# An antibody Fv against an AraC/XylS-type helix-turn-helix domain

The binder covers a largely helical surface of its target, an AraC/XylS-type helix-turn-helix domain from Bacilli. Its light chain lies against the N-terminal helix, its heavy chain covers a short loop and the helix that follows, and both reach the C-terminal tail.

Target sequence: MSVSAYVTAFRIERACELLKRSELSVKAVSYSVGYHDQLYFSKVFKKATTFTPSEHKALVAKGVPLTGELTK

Starting design: VH: QVQLKQSGPGLVAPSQSLSITCTVSGFSPDGYRVSWVRQPPGKGLEWLGVITQFDSTMYNSALKSRLTISKDNSKSQVFLKMNSLQSEDTARYYCASSNYTPLYLPYWGQGTSVTVSA VL: DVLMTQSPLSLPVSLGDQASISCRSSQSVLFDFLLTYFEWYLQKPGQSPKLLIYKVSKRFSGVPNRFSGSGSGTDFTLKISRVEAEDLGVYYCFQFFFGELTFGGGTKLEIK

Folding the sequences together gives this model.
Amino acid sequence: MSVSAYVTAFRIERACELLKRSELSVKAVSYSVGYHDQLYFSKVFKKATTFTPSEHKALVAKGVPLTGELTK
Amino acid sequence: QVQLKQSGPGLVAPSQSLSITCTVSGFSPDGYRVSWVRQPPGKGLEWLGVITQFDSTMYNSALKSRLTISKDNSKSQVFLKMNSLQSEDTARYYCASSNYTPLYLPYWGQGTSVTVSA
Amino acid sequence: DVLMTQSPLSLPVSLGDQASISCRSSQSVLFDFLLTYFEWYLQKPGQSPKLLIYKVSKRFSGVPNRFSGSGSGTDFTLKISRVEAEDLGVYYCFQFFFGELTFGGGTKLEIK
């Protein structure tokens, strides 16, 4: 794994944790993890997670286990 | 029960288009995701693409120019269209789905056998 | 692009044997900080594939505990502690990593 891929993975995982907080906008999350271009952040996030940040945030708000165990 | 039922043509002429329908039942009204996977006779599985509950799509990069995945939520149907078929596109085509996460596929349709005649 | 190499291609066994199937990825598929998935599927003759193991080691609902998955980085293993007739078929590993979704080439579990 390249250093760039490692850094990207770290930032995206951090972004996933921050998206659990309903008070944080996608723009705020993007900035917090080191992306100042929100469109670029969304592309990278979708490539890493299959969802845009907004989609991920909406699913987390519904309690969907995006990275957890499969339920019955 | 979650079920995926497929329909579509079995025989396609070279250079023509394939269209397969996957009808999904038993999922939550909030959404479902559908991936398409194909398997040439006697060979392994190849992932083609996915459409999410938000109508977002991702495609296998090698096939992206020839693939379109779409859906009709009112009918719980997902469509695979593939253009410019050649003999190497002969395969069994599957839809597969999960409730929310895109990345593992607990539920599979029965598959649609597609032959591209020489 | 991600390449998934399974070995062996064919694994002849007697019923009751332990079986071990390997999958090696050209890219590291597990990363503590990334939503990366690694899975095992079984396709029995004439049937659609069925999910066995997800997130490397977690058994899907209804999968017997004789199936176990393990691995990290680029090297992954599926073990069957005592092979039964219903376990025969082709096993596929599957990975997602940064928009790359790839099945392995398959390992056929068959009777000697």
């Amino acid at each position: 794994m390249s250093v760039s891929a490692y850094v990207t993975a770290f930032r995206i995982e951090r972004a996933c944790e921050l998206l659990k907080r309903s008070e944080l906008s996608v723009k705020a999350v993007s900035y917090s993890v080191g992306y100042h271009d929100q469109l670029y952040f969304s592309k990278v996030f979708k490539k890493a997670t299959t969802f845009t940040p907004s989609e991920h945030k909406a699913l987390v708000a519904k309690g969907v286990p995006l990275t957890g165990e499969l339920t019955k | 029960q979650v079920q995926l039922k497929q329909s579509g043509p079995g025989l396609v002429a070279p250079s023509q288009s394939l269209s397969i329908t996957c009808t999904v039942s038993g999922f939550s009204p909030d959404g479902y995701r559908v991936s398409w996977v194909r398997q040439p006779p006697g060979k392994g599985l190849e992932w083609l693409g996915v459409i999410t509950q938000f109508d977002s799509t991702m495609y296998n990069s090698a096939l992206k120019s020839r693939l379109t995945i779409s859906k009709d939520n009112s009918k719980s149907q997902v469509f695979l269209k593939m253009n410019s078929l050649q003999s190497e596109d002969t395969a069994r085509y599957y839809c597969a789905s999960s409730n929310y996460t895109p990345l593992y596929l607990p539920y599979w349709g029965q598959g649609t056998s597609v032959t591209v005649s020489a | 692009d991600v390449l998934m190499t399974q070995s062996p291609l064919s694994l002849p066994v007697s019923l009751g044997d332990q079986a071990s199937i390997s999958c090696r990825s050209s890219q590291s598929v597990l990363f503590d900080f990334l939503l990366t998935y690694f899975e095992w599927y079984l396709q029995k003759p004439g049937q659609s594939p069925k999910l066995l193991i997800y997130k490397v080691s977690k058994r899907f609902s209804g999968v017997p505990n004789r199936f176990s998955g393990s691995g990290s980085g680029t090297d992954f293993t599926l073990k069957i502690s005592r092979v039964e007739a219903e376990d025969l078929g082709v096993y596929y590993c599957f990975q997602f990593f940064f928009g790359e979704l790839t099945f392995g080439g398959g390992t056929k579990l068959e009777i000697k």

Numbering runs sequentially along each chain rather than following an antibody scheme. All structures and binding effects here come from computation, not experiment. Each step edits the parent, the best design so far, and is compared with it.

## Step 1: heavy-chain T52N/P102R

With heavy-chain T52N/P102R, predicted affinity is higher, and this design becomes the parent. In CDR-H2, T52 only grazes target T50, whereas N52 packs against target F51 and hydrogen-bonds to E55, a natural partner for an amide. In CDR-H3, R102 gives up the proline's contact with target T50. The new hydrogen bond may help, but the edits arrive together and the pose shifts.

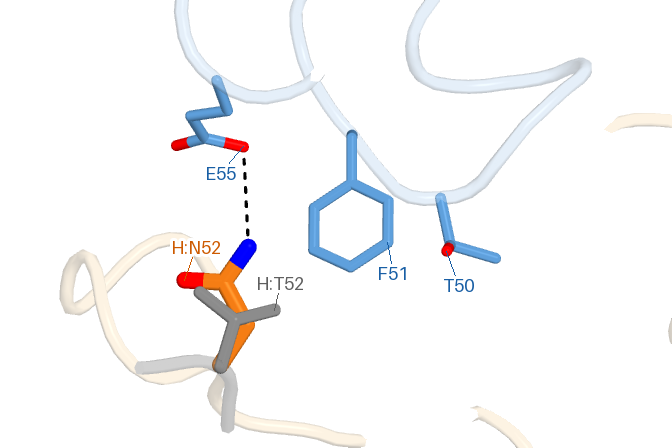
Heavy-chain T52N beside target T50, F51 and E55, with the old side chain gray, the new one orange and target residues blue. Each close-up shows one of several predicted models, with close polar atoms joined by dashes; a bond that most other predictions lack is treated as absent in the text.

## Step 2: light-chain D32Y/Y37S

Light-chain D32Y/Y37S leaves predicted affinity about the same, so the parent stays. Both CDR-L1 positions lose their partners: D32 had touched target L70, and Y37 had packed on T50 and hydrogen-bonded to the T49 backbone. The pose shifts, and new CDR-H2 contacts may compensate.

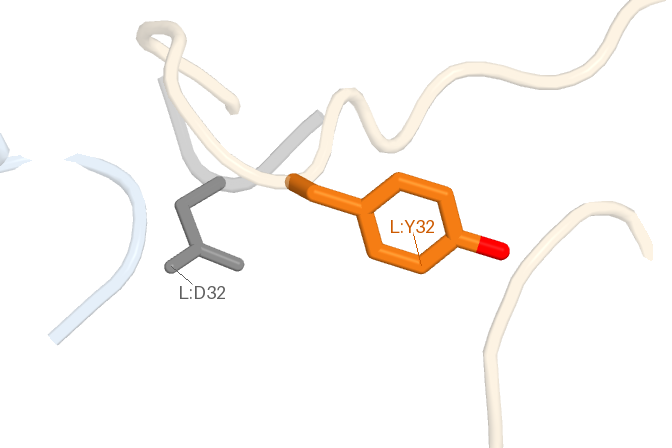
Light-chain D32Y, with the old binder laid onto the new pose and no target residue close enough to draw.

## Step 3: light-chain F31V/F96R/F98L

Light-chain F31V/F96R/F98L is predicted to destabilize the complex and is dropped. In CDR-L1, F31 spreads across target M1, Y6, A9, F10 and E13, none of which valine holds. In CDR-L3, R96 trades packing on target A48 and T50 for a hydrogen bond to the K47 backbone, while L98 moves from T8, A9 and A48 to A5 and T8. Lost nonpolar contact is a plausible cause, though no single edit can be blamed.

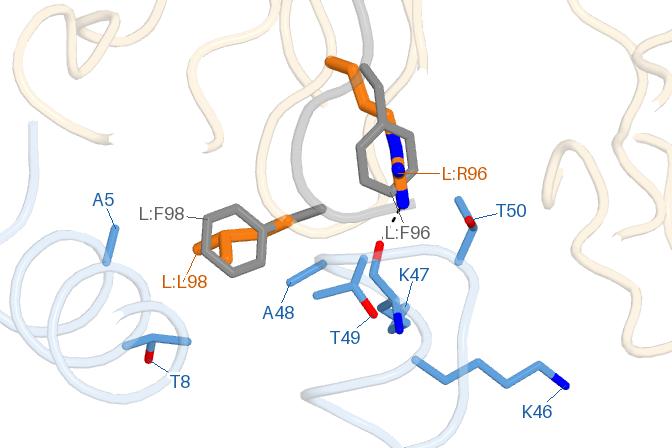
Light-chain F96R/F98L with target A5, T8 and K46 through T50.

## Step 4: heavy-chain F54Y/T57D

Heavy-chain F54Y/T57D has little effect on predicted affinity and is not kept. Although the pose shifts, Y54 in CDR-H2 still rests on target E55 and L59, losing only F51. D57 preserves the hydrogen bond to target K46, which uses the binder's backbone and so need not depend on threonine.

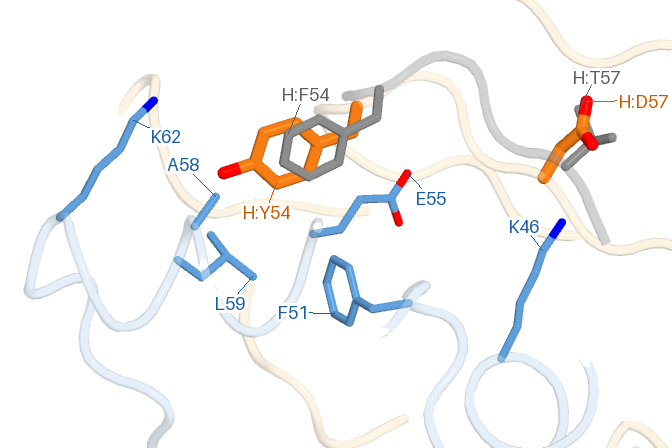
Heavy-chain F54Y/T57D with target K46, F51, E55, A58, L59 and K62.

## Step 5: light-chain L35E/T36Q

Predicted affinity is again essentially unchanged with light-chain L35E/T36Q, and the parent stands. In a shifted pose, CDR-L1 position 35 exchanges target L70 for G68, and position 36 loses its faint contact with the tail. These tail contacts seem to contribute little in this parent.

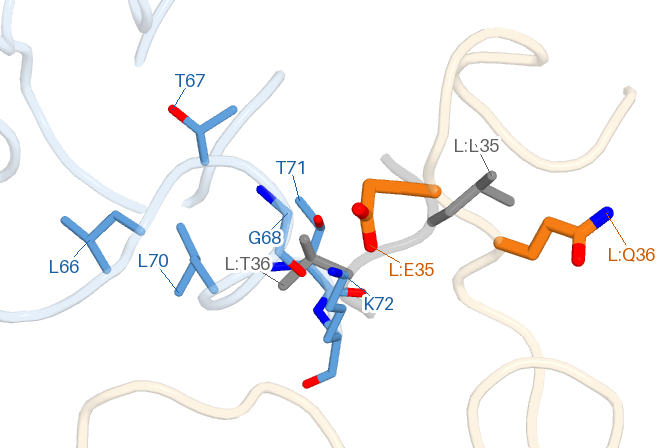
Light-chain L35E/T36Q near target L66, T67, G68 and L70 through K72.

## Step 6: light-chain F33T/G99W

Light-chain F33T/G99W is expected to reduce affinity and is set aside. F33 in CDR-L1 spans target A9, I12, E13, A48 and T67, but the smaller threonine reaches only E13. In CDR-L3, W99 packs against target K47 at the expense of glycine's backbone-to-backbone hydrogen bond with it. Either loss could matter, and the pose also moves.

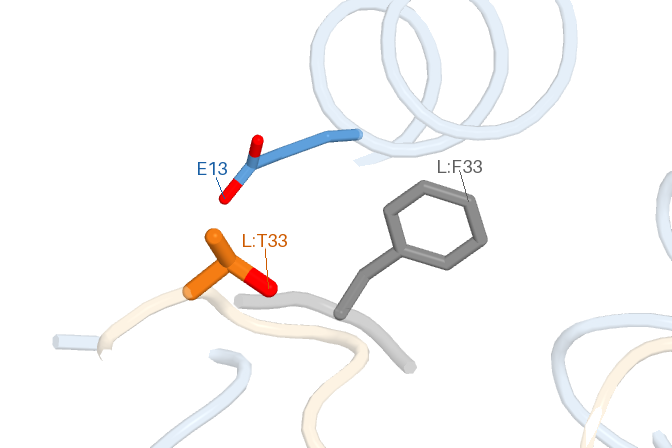
Light-chain F33T beside target E13, with the old binder laid onto the new pose.

## Step 7: light-chain F96K/F97L

For light-chain F96K/F97L, predicted affinity is lower, so the parent remains. K96 hydrogen-bonds to the backbone of target K47 and A48 and still touches T50, but no longer packs on A48. Its CDR-L3 neighbor L97 loses target M1. As in step 3, added polar bonds apparently fail to make up for removed rings.

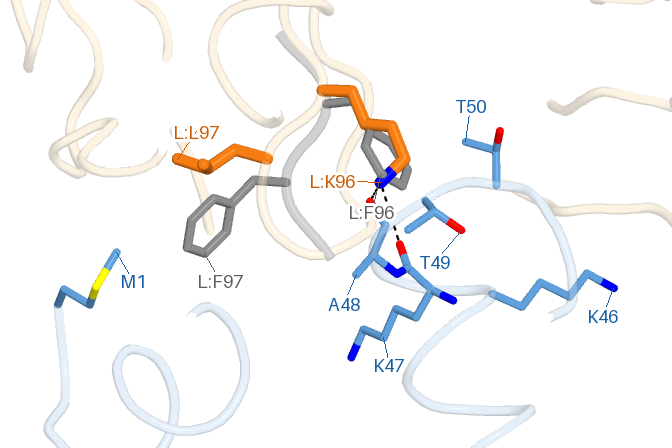
Light-chain F96K/F97L with target M1 and K46 through T50.

## Step 8: heavy-chain N99Y/Y104L and light-chain F98L

Heavy-chain N99Y/Y104L with light-chain F98L is predicted to stabilize the complex, giving a new parent. In CDR-H3, previously unengaged positions now brush the tail, Y99 at target V64 and L104 at G68. Light-chain L98 sits on target A5 and T8, as in step 3. These modest contacts do not explain the gain, which may come from the shifted pose, where heavy-chain D30 meets target V64 and heavy-chain R33 meets F51.

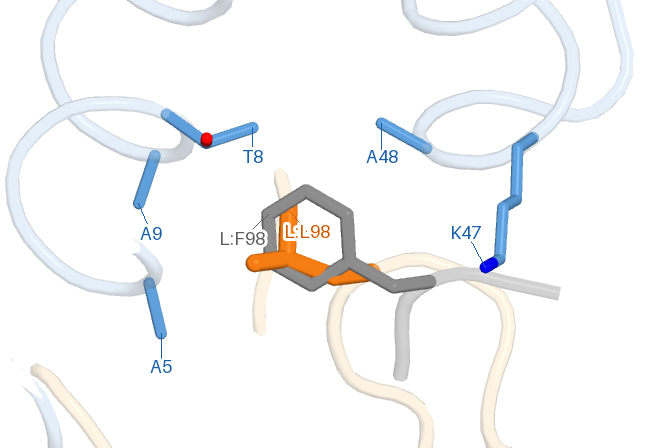
Light-chain F98L with target A5, T8, A9, K47 and A48.

## Step 9: heavy-chain N52H/T57E

Predicted affinity is far lower with heavy-chain N52H/T57E, which is discarded. In the parent, N52 hydrogen-bonds to both the target T50 backbone and E55. Histidine keeps only the packing on target F51, perhaps because its bulkier ring cannot match the amide's geometry. E57 also loses the backbone hydrogen bond to target K46, further thinning the CDR-H2 network.

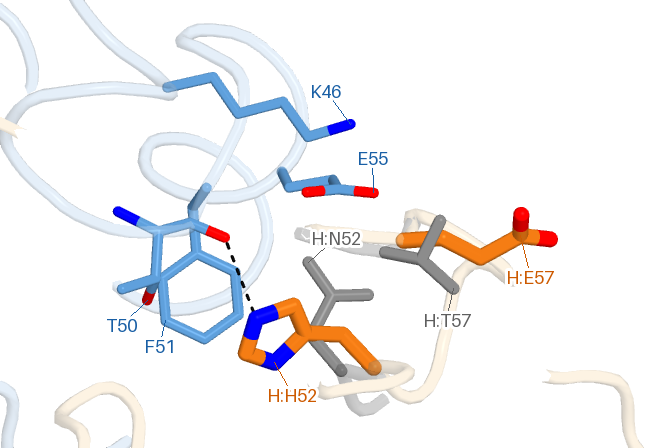
Heavy-chain N52H/T57E with target K46, T50, F51 and E55.

## Step 10: heavy-chain Y100V and light-chain F97Q/L98Y

Combining heavy-chain Y100V with light-chain F97Q/L98Y is expected to reduce affinity, and the parent is retained. In CDR-H3, V100 touches target L70 in place of P65 and G68. Light-chain Q97 abandons target M1, A5 and A9, and Y98 only skims the helix where leucine packed. Polar groups probably suit this nonpolar patch poorly, though the heavy-chain edit may share the cost.

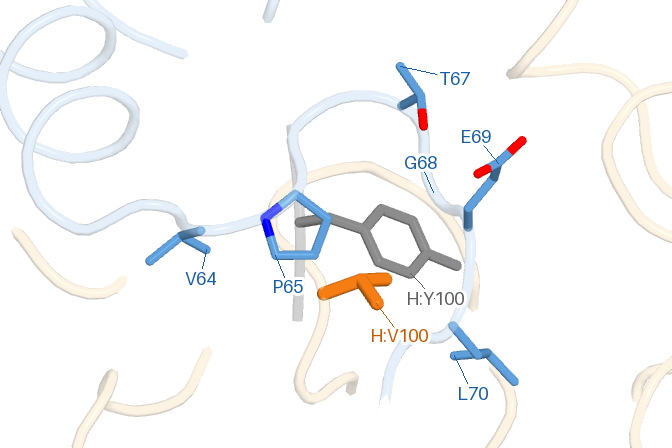
Heavy-chain Y100V with target V64, P65 and T67 through L70.

## Step 11: light-chain F33G/F96E

Light-chain F33G/F96E is predicted to destabilize the complex and is not carried forward. Without a side chain, G33 loses target A9 and E13, while E96 scarcely reaches A48. Target alanines offer small nonpolar surfaces that a ring can cover, a job for which neither glycine nor a carboxylate is well suited.

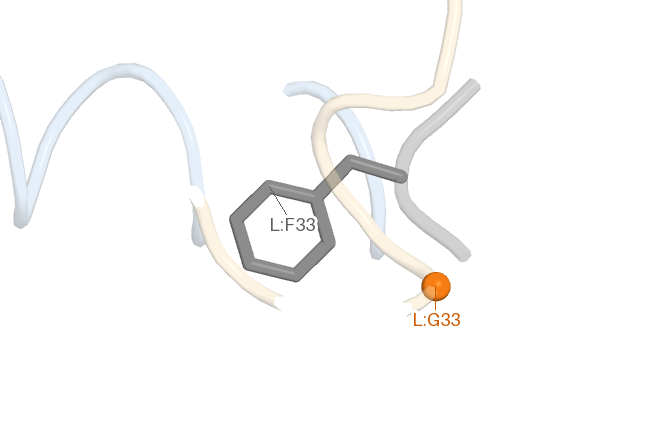
Light-chain F33G, with the old binder laid onto the new pose and no target residue near enough to show.

## Step 12: heavy-chain N52H and light-chain D32Y

Heavy-chain N52H with light-chain D32Y is expected to reduce affinity sharply, so the parent stays. Here H52 keeps the target T50 backbone bond and F51 packing but again misses E55. Light-chain position 32 only grazes target E13, before and after. Since D32Y was tolerated in step 2, albeit in another context, suspicion falls on histidine and the lost bond to target E55.

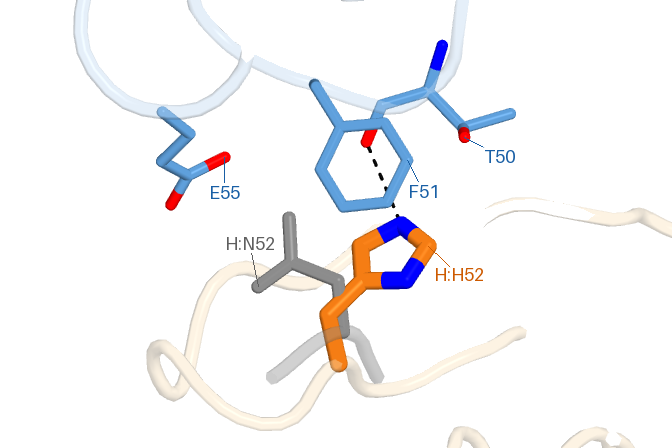
Heavy-chain N52H with target T50, F51 and E55.

## Step 13: heavy-chain R33H and light-chain F33L/F97Y

Heavy-chain R33H with light-chain F33L/F97Y is predicted to destabilize the complex strongly and is dropped. In CDR-H1, the shorter histidine still touches target F51 but loses arginine's hydrogen bond to T50. Light-chain L33 retains only target E13, and Y97 only M1. Both chains thus give up contacts, the light chain at target A5 and A9, and these losses may add up.

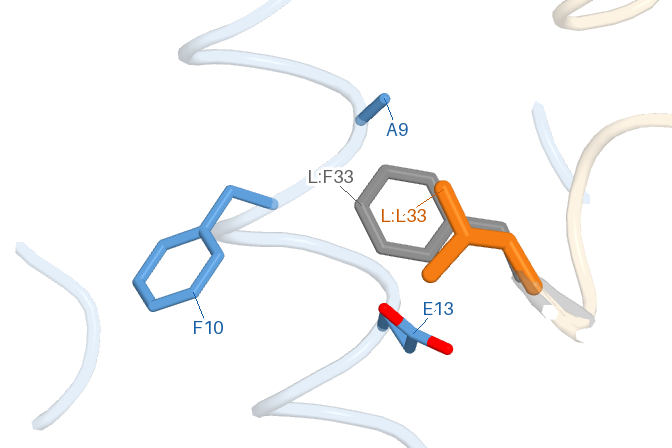
Light-chain F33L with target A9, F10 and E13.

## Step 14: heavy-chain F54L/M58Q and light-chain L35I

With heavy-chain F54L/M58Q and light-chain L35I, predicted affinity is much lower, and the parent holds. Heavy-chain L54 keeps target E55 but loses F51, A58 and L59, while position 58 remains marginal. Light-chain I35 actually gains, adding target A9, T49 and a backbone hydrogen bond to E13 to its I12 contact. Given tyrosine's tolerance in step 4, the missing ring at heavy-chain 54 is the likeliest cause.

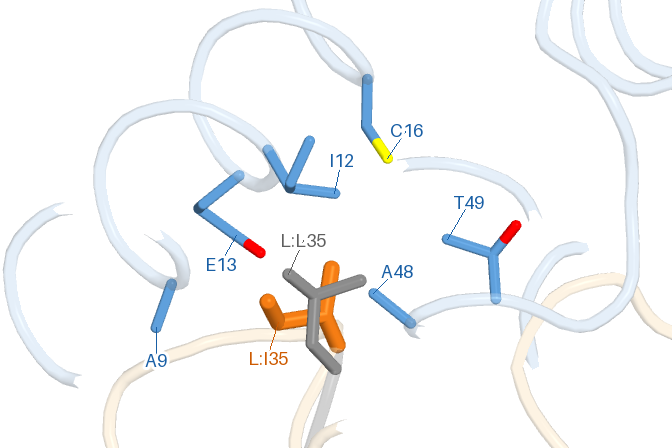
Light-chain L35I with target A9, I12, E13, C16, A48 and T49.

## Step 15: heavy-chain T101L and light-chain L35V

Heavy-chain T101L with light-chain L35V is expected to enhance affinity, and both edits are kept. In CDR-H3, T101 touches target L59 and hydrogen-bonds to the P65 and L66 backbones. Leucine retains the backbone bond to P65 and nestles among target H56, L59, V64, P65 and L66, a mostly nonpolar pocket. Light-chain V35 extends its packing from target I12 to A9 and A48. Fuller hydrophobic contact probably helps, though neither edit is tested alone.

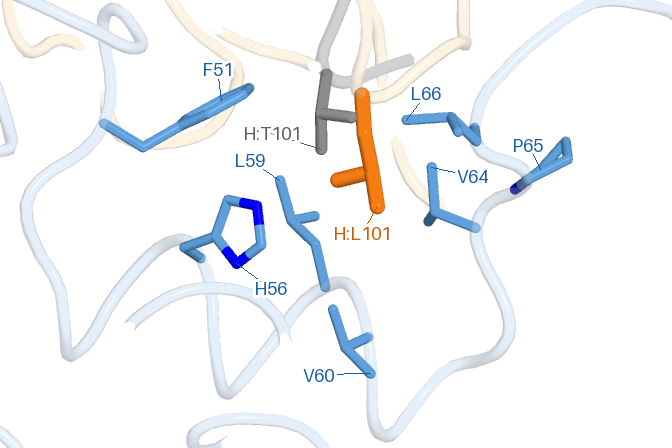
Heavy-chain T101L with target F51, H56, L59, V60, V64, P65 and L66.

## The resulting design

The best design overall comes from step 15 and carries heavy-chain T52N/N99Y/T101L/P102R/Y104L and light-chain L35V/F98L. Its predicted affinity is far higher than that of the starting design, with moderate confidence in the modelled interface.

Final design: VH: QVQLKQSGPGLVAPSQSLSITCTVSGFSPDGYRVSWVRQPPGKGLEWLGVINQFDSTMYNSALKSRLTISKDNSKSQVFLKMNSLQSEDTARYYCASSYYLRLLLPYWGQGTSVTVSA VL: DVLMTQSPLSLPVSLGDQASISCRSSQSVLFDFLVTYFEWYLQKPGQSPKLLIYKVSKRFSGVPNRFSGSGSGTDFTLKISRVEAEDLGVYYCFQFFLGELTFGGGTKLEIK

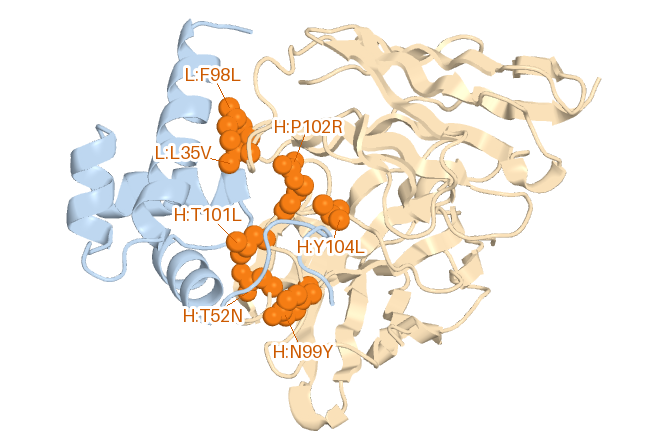
The whole final complex, with the target pale blue, the binder pale orange and side chains that differ from the start as orange spheres.

## What this target wants from a binder

Because every step combines edits, these preferences are inferences. Around target T50, F51 and E55, the predictions favor well-placed hydrogen-bond donors, namely asparagine at heavy-chain 52 and arginine at heavy-chain 33. Beside them, heavy-chain 54 appears to need an aromatic ring over target E55 and L59.

Where that helix meets the tail, the predictions favor leucine at heavy-chain 101, among target H56, L59, V64, P65 and L66, with tyrosine at heavy-chain 100 lying along the tail.

On the target's N-terminal helix and neighboring A48, they favor nonpolar cover: phenylalanine at light-chain 31, 33, 96 and 97, accompanied in the best design by valine at 35 and leucine at 98.

The changes to avoid are histidine at heavy-chain 52 or 33, loss of the ring at heavy-chain 54, and smaller, polar or charged replacements for those four light-chain phenylalanines, even when they add a hydrogen bond.